Editing a minibinder against a YlbF family regulator

The target was a YlbF family regulator from Bacillales.

Target sequence: MRPKPNMDEIREKTEELCQLILDQEAFPKLRAMITDFYADEAAMSLYNETLEKQRALQQKQQQGYQLTREEINIFEEAREKIYLNPVSRDYLYGSQELDAIQDLVIKYVLKTIELERIPMEEDLEDQGCGCGGGGSCGCGGH

Starting binder sequence: MSLSEIIRLKKRLMEEAEEQFESDMKNFLEKVEESGGEDDDEDDIEANKRVIEDNYFWSQPAVRKLIFQLLKALS

Computed backbone of the complex, before any changes:
């Protein structure tokens, strides 16, 4: 009595999509960035230390304090160490690129269900993807 | 923790991070306006905004790292 989609057909096409992802020339390189980071205790330790400093500053900002230049400088120095370490820098890049694949696929599926049609590119960009025109650099535009 | 639960956790944590960023930026800019710009150095204001932006930027890989570890532990 209750309607159900044909999940076998959906699964088959999803597997084809996953194979296309695996076939991207960049994919093994991006994955290596992730696995290299997890194998590098020094890079992981530096990354975790930076996150701890970031959290402390965030707590101060949430309490309503403007951060001093010294506090900002301490964080910026820790962040710079991340970018100077090629393993941690590559981890940030590779994790972001792999997540973008997930985000694209999820947005297509969610928008297809919402719109009851295949979305156009503008349907996927509705979270403010214009940094210079009042959009947000994190896609939270106004 | 099931695969489905991990996927929902990722979505929730990413949404919370974005909401926190919007709130932090709004609250900071309101406090700047309330002080009436009393000799506040424009460079200091921009540096504080950059930290708020960096909080959001760093939250994304932190969530990805947690999710990756949970997925690995699931298998």

Every structure and every change in binding described here came from prediction, not from measurement.

The first round made the edit K10L, and the result was a predicted loss. In the parent sequence, meaning the best design so far, Lys10 on the binder's first helix formed a salt bridge with target Asp99 and a hydrogen bond to target Gln102. Leucine can make neither, which probably explains the loss, although the variant could not be placed reliably on the target.

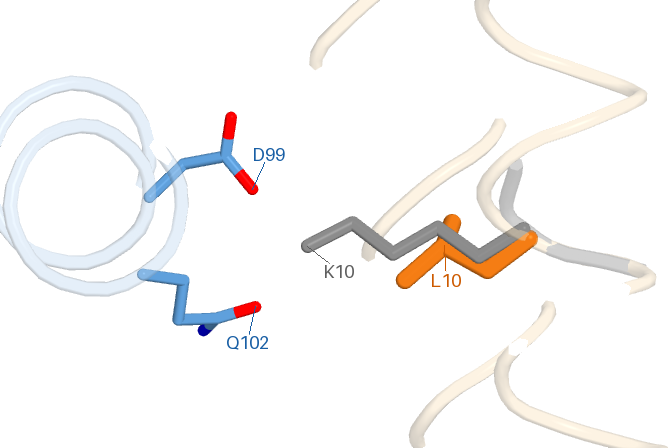
K10L is laid onto the parent's pose, with the old side chain in gray, the new one in orange, and target Asp99 and Gln102 in blue. In every panel, a dashed line is a polar contact in that particular model; a bond that most other predictions lack is treated as absent in the text.

Round two combined K10Q with D54E and came out behind in the prediction. Asp54, on the binder's second helix, had rested against target Phe75 and paired with target Arg79. Glutamate kept that negative charge, whereas glutamine gave up the positive charge facing target Asp99. That made position 10 the likelier culprit, but with two edits and an uncertain structure, the blame could not be assigned.

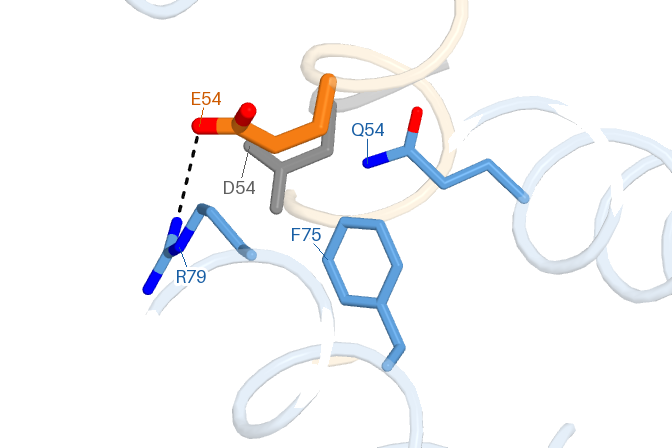
D54E is shown with target Gln54, Phe75 and Arg79.

In round three, D41E and N55Y together were predicted to weaken binding. Asp41, in the binder's loop, had formed a salt bridge with target Arg69, while Asn55 on the second helix had hydrogen-bonded to target Gln54 and lain against Gln58. No dependable arrangement emerged for the variant. A tyrosine ring may have been too bulky among those glutamines, though the longer acid in the loop could also have contributed.

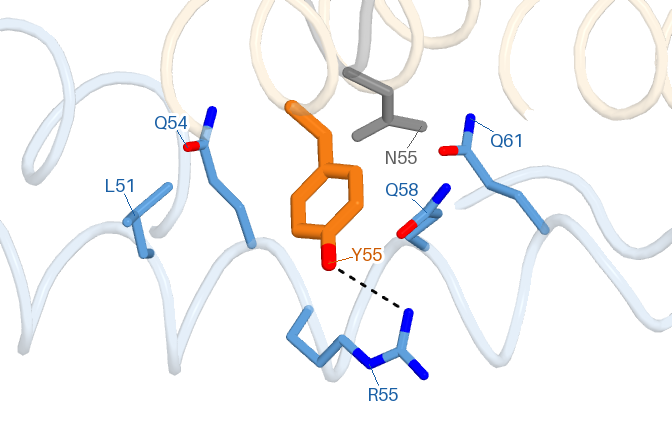
N55Y is shown with target Leu51, Gln54, Arg55, Gln58 and Gln61.

Round four tried D54I alone, and the modelled interface deteriorated. Isoleucine might seem a fair partner for the ring of target Phe75, but it cannot replace the salt bridge to target Arg79. Its own contacts remained unresolved, so the value of that charge was an inference.

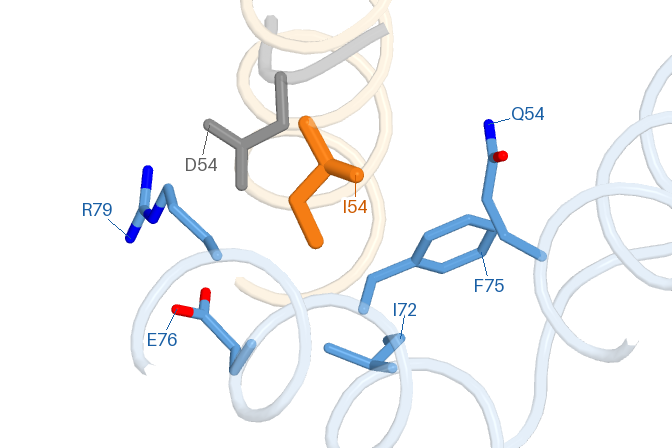
D54I is shown with target Ile72, Phe75, Glu76 and Arg79.

N55S and Y56L, in round five, brought a predicted loss. Binder Tyr56 had made no lasting contact with the target, while Asn55 had engaged target Gln54 and Gln58. The shorter serine may have fitted those glutamines less well, but the variant's position was too uncertain to tell. The starting design remained the parent sequence.

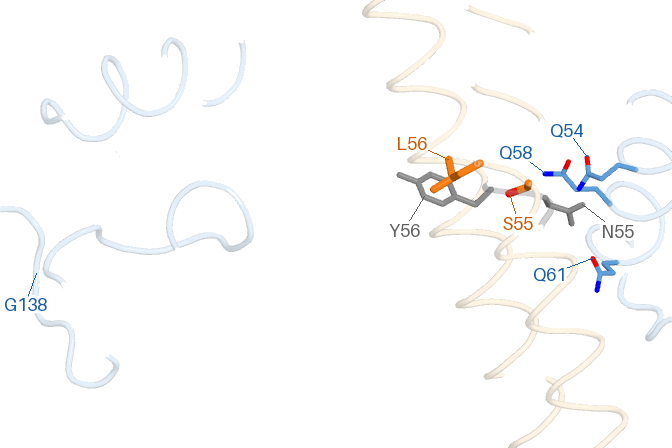
N55S and Y56L are shown with target Gln54, Gln58 and Gln61.

Round six introduced F21Y and E53R, and the pair came out ahead in the prediction. Neither position, one on each binder helix, touched the target steadily before or after, so direct contacts did not explain the gain. Elsewhere, binder Gln20, Asn48 and Ala62 settled against target Gln62, Gln66 and Leu51 respectively, while binder Asp54 lost its packing against target Arg79 but kept the salt bridge. Both edits entered the parent sequence.

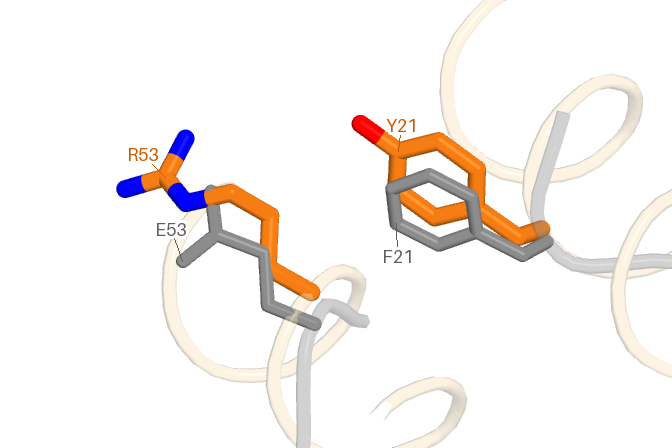
F21Y and E53R are shown, with no target residue near enough to draw.

In round seven, D44Y with R50K was predicted to destabilize the complex severely. Both original residues had made salt bridges from the second helix, Asp44 to target Arg69 and Arg50 to target Glu76. Tyrosine replaced a charge with a large ring, and lysine kept a charge but changed its reach. Either could have hurt, and the variant had no trustworthy structure to consult.

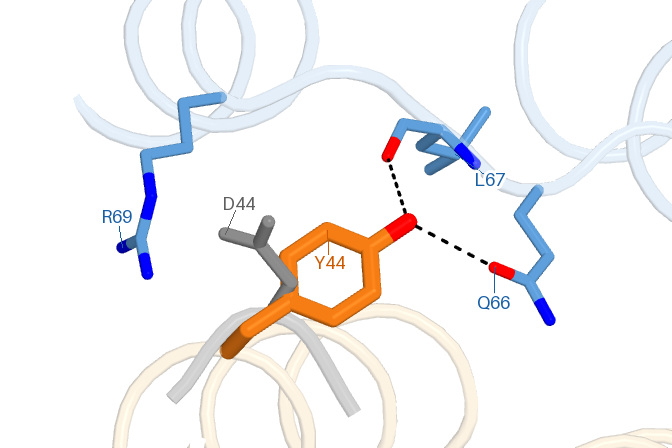
D44Y is shown with target Gln66, Leu67 and Arg69.

Round eight paired D54E with Q69E and left predicted binding about level. Binder Glu54 kept the bridge to target Arg79, lay against Phe75, and no longer sat close to the like charge of target Glu76. Binder Glu69 reached target Tyr38, where glutamine had made no steady contact, and binder Asp40 gained a hydrogen bond to target Gln66. These added contacts gave no net advantage, and neither edit was kept.

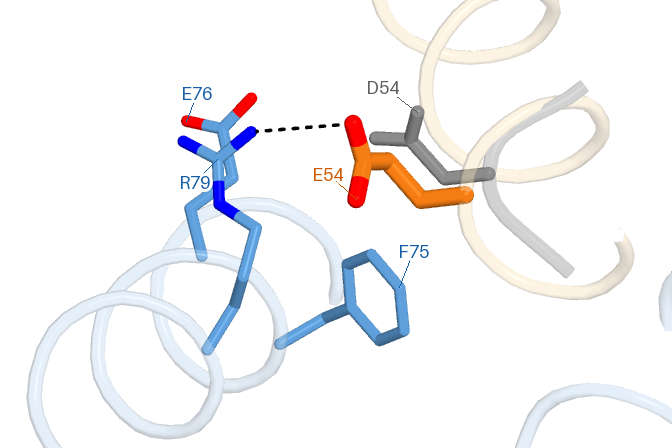
D54E is shown with target Phe75, Glu76 and Arg79.

K31T and F68A followed in round nine, with a large predicted loss. Lys31 on the first helix had touched target Gly64, and Phe68 on the second had covered target Ile34 and Tyr38. The variant found no convincing placement. Shrinking a phenyl-bearing side chain to a methyl group plausibly uncovered that hydrophobic patch, although the effect of threonine could not be separated out.

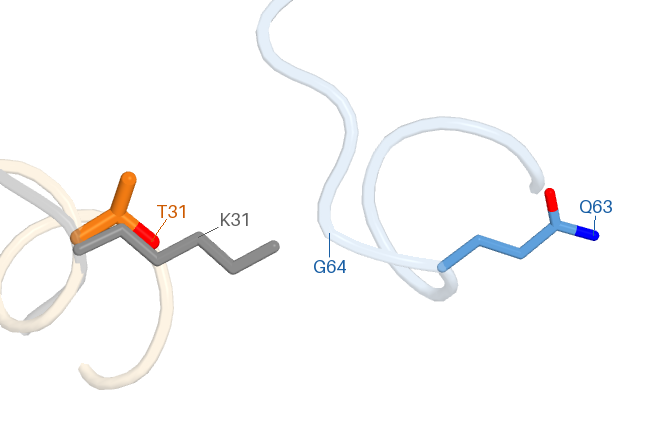
K31T is laid onto the parent's pose beside target Gln63 and Gly64.

Round ten tested D44L, and the prediction was essentially unchanged. Leucine gave up the salt bridge to target Arg69 and leaned against that residue instead. Arginine has a hydrocarbon stretch beneath its charged tip, so packing may have compensated for the lost charge pair. The parent sequence retained Asp44.

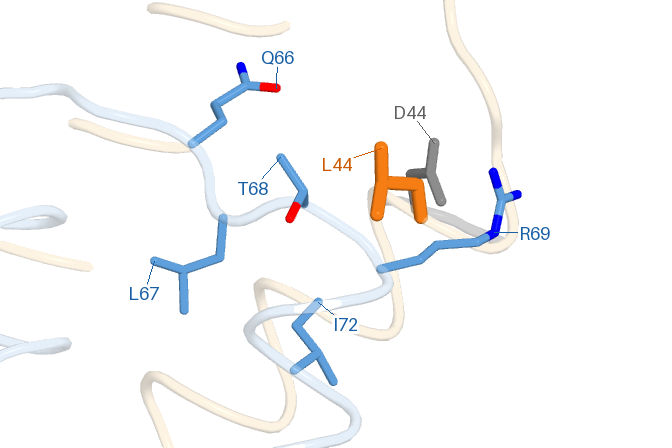
D44L is shown with target Leu67, Arg69 and Ile72.

With V51M and Q69E in round eleven, the modelled interface improved greatly. Val51, on the second helix, had touched target Leu67 and Ile72. Methionine kept both and also reached target Gln54, Leu57 and Phe75, as a long, flexible side chain can in a largely hydrophobic pocket. Binder Glu69 lay against target Tyr38 and hydrogen-bonded to it. Binder Arg64 added a hydrogen bond to target Ser95 and contact with Gln96, while the contacts gained earlier with target Gln62 and Gln66 lapsed.

Because Q69E had been part of a neutral pair in round eight, methionine seemed the likelier source of the gain, but it was not tested alone. Both edits were carried forward.

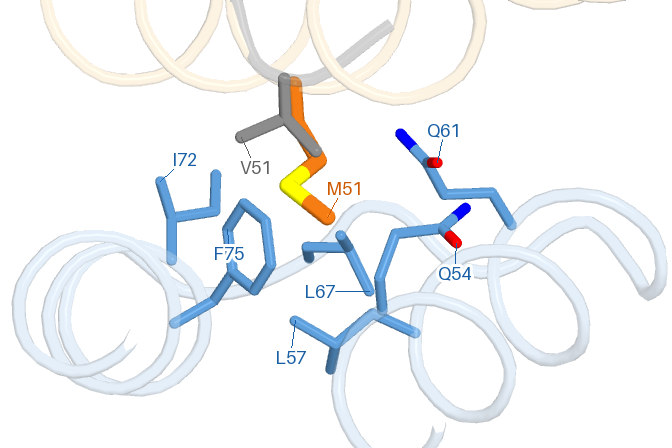
V51M is shown with target Gln54, Leu57, Leu67, Ile72 and Phe75.

Round twelve made M51V and N55S, which were predicted to weaken binding. Valine touched target Leu57, Gln61, Leu67 and Ile72 but no longer packed against Gln54 or Phe75. Serine kept the hydrogen bond to target Gln54 and lost the one that Asn55 had by then formed with Gln61. Both side chains had become shorter, and either loss of reach could have mattered.

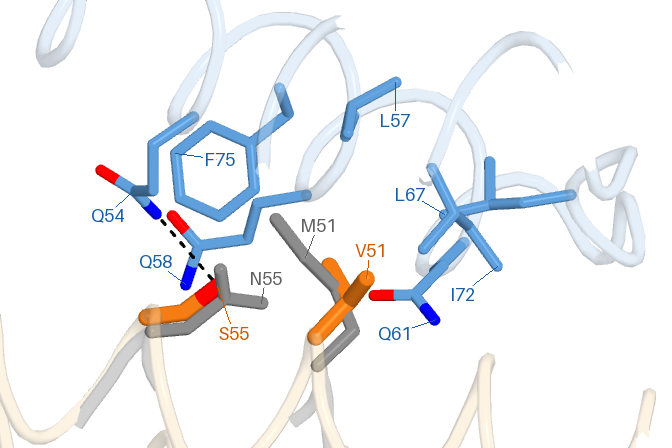
M51V and N55S are shown with target Gln54, Leu57, Gln58, Gln61 and Phe75.

In round thirteen, D24N and R64Y came out far behind in the prediction. Asp24 on the first helix had only grazed target Gln58 and Gln62. Arg64 on the second had done much more, pairing with target Asp99, hydrogen-bonding to Ser95 and lying along Gln96. Losing that long, charged side chain was the more plausible cause, though the new contacts could not be established.

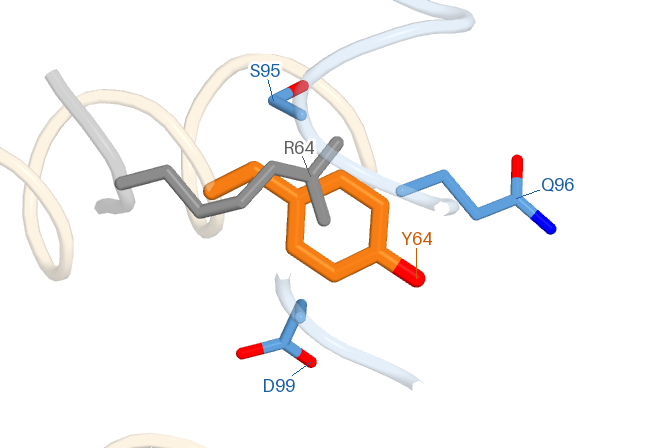
R64Y is shown with target Ser95, Gln96 and Asp99.

Round fourteen joined D44Y to N55L, and the modelled interface deteriorated sharply, leaving no well-defined arrangement. Leucine could not supply the hydrogen bonds from binder Asn55 to target Gln54 and Gln61, and tyrosine could not form the bridge to target Arg69. Since leucine had been tolerated at position 44, any harm from tyrosine there probably involved its bulk or shape more than the missing charge.

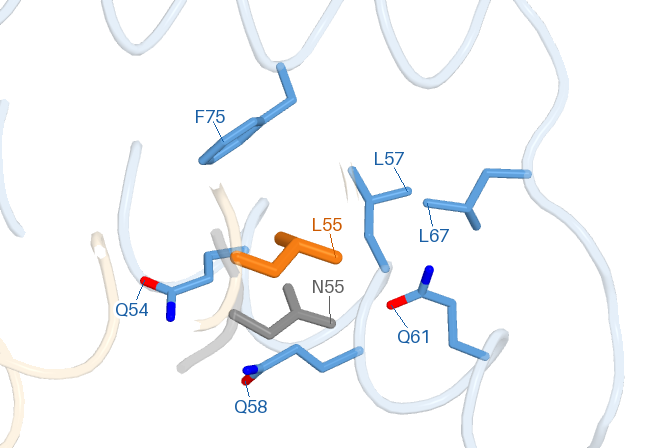
N55L is shown with target Gln54, Leu57, Gln58 and Gln61.

D24T with M51G, in round fifteen, was predicted to destabilize the complex. Glycine has no side chain to fill the methionine's pocket, and it merely brushed target Gln61 and Ile72. Binder Thr24 did settle against target Gln61, and binder Gln20 gained hydrogen bonds to target Gln58. These apparently failed to offset the emptied pocket and the lost contacts of binder Arg64 and Lys65 elsewhere.

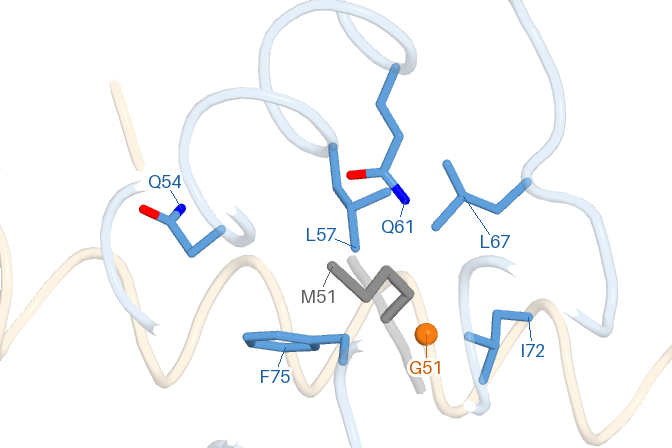
M51G is shown with target Leu57, Gln61, Leu67, Ile72 and Phe75.

Round sixteen took N55S by itself, and it gave a predicted loss. Serine stayed against target Gln58 and this time bonded to Gln61 but not Gln54. Nearby, binder Met51 lost touch with target Gln54 and Leu57. Together with round twelve, this suggested that asparagine's amide could hold both glutamines at once, whereas serine's hydroxyl managed one or the other.

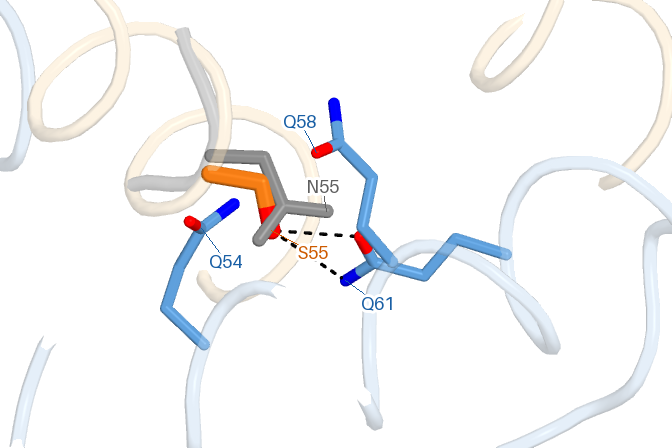
N55S is shown with target Gln54, Gln58 and Gln61.

In round seventeen, A62V came out behind in the prediction. Ala62 on the second helix had made only glancing contact with target Tyr47. Valine rested on target Leu51 and gained a backbone hydrogen bond to Tyr47, which looked helpful locally. However, binder Met51 lost target Gln54, and binder Arg64 lost its bond to target Ser95. The branched side chain may have nudged the helix out of its seat.

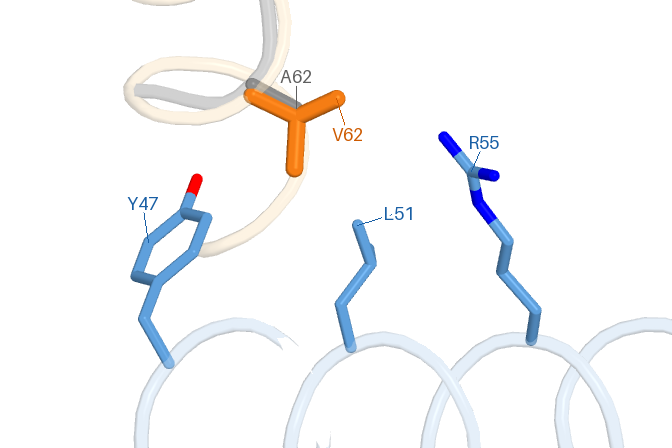
A62V is shown with target Tyr47, Leu51 and Arg55.

Round eighteen combined D54S and R64I, which were predicted to weaken binding markedly. Serine scarcely reached target Phe75 and Arg79. Isoleucine still touched target Asp99 but could not pair with its charge, and it lost target Ser95 and Gln96. Binder Glu69 also lost its hydrogen bond to target Tyr38. Removing salt bridges at both positions probably drove the loss, though each edit's share was unknown.

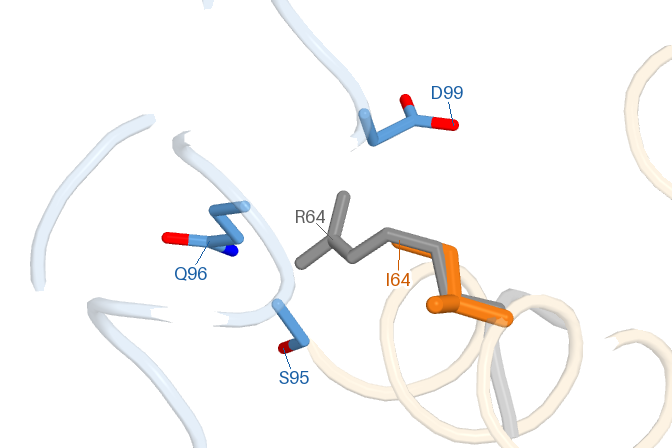
R64I is shown with target Ser95, Gln96 and Asp99.

Round nineteen applied P61S to the parent sequence from round eleven, and it was predicted to strengthen binding. Pro61, within the second helix, had rested on target Leu92. Serine instead lay against target Tyr47 and hydrogen-bonded to it through both side chain and backbone. Binder Trp58 gained contact with target Thr50, although binder Arg64 let go of Ser95. The new bonds probably helped, as may the removal of a proline, which strains a helix. The edit was kept.

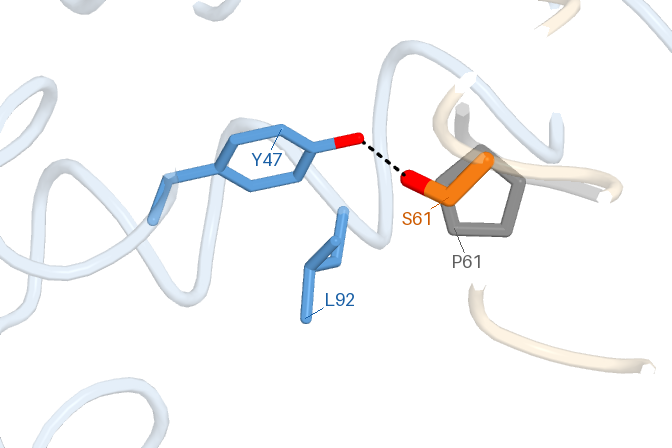
P61S is shown with target Tyr47 and Leu92.

That design was the best overall. It carried F21Y, V51M, E53R, P61S and Q69E, had a confidently modelled interface, and came out far ahead of the start in the prediction.

Final binder sequence: MSLSEIIRLKKRLMEEAEEQYESDMKNFLEKVEESGGEDDDEDDIEANKRMIRDNYFWSQSAVRKLIFELLKALS

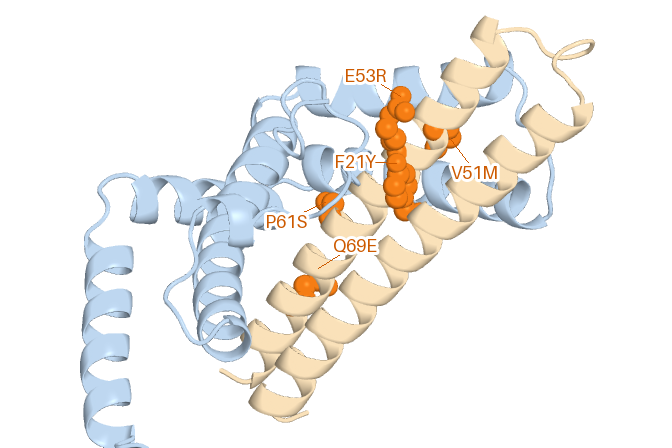
The whole final complex is shown with the target in pale blue, the binder in pale orange, and the side chains changed from the start as orange spheres.

Against this target, the predictions favored an interface carried mainly by the binder's second helix. They favored a long, flexible hydrophobic side chain at position 51, reaching target Leu57, Leu67, Ile72 and Phe75, and asparagine at 55, bonding to target Gln54 and Gln61. Beside target Tyr47, they preferred a small hydrogen-bonding residue at 61 and alanine over valine at 62. Binder Trp58, never edited, lay against target Tyr47, Ile82 and Leu92, while binder Phe68 and Glu69 shared target Tyr38.

Around that core, the predictions favored lysine at 10 facing target Asp99, an acid at 54 facing target Arg79 and, on the evidence of paired edits only, arginine at 64. Position 44 accepted either aspartate or leucine. The changes to avoid were removing the charge at 10 or 54, replacing Asn55 and putting valine at 62. Less certainly, since these came with other edits, the predictions also disfavored shortening Met51, trimming Phe68 and placing tyrosine at 44.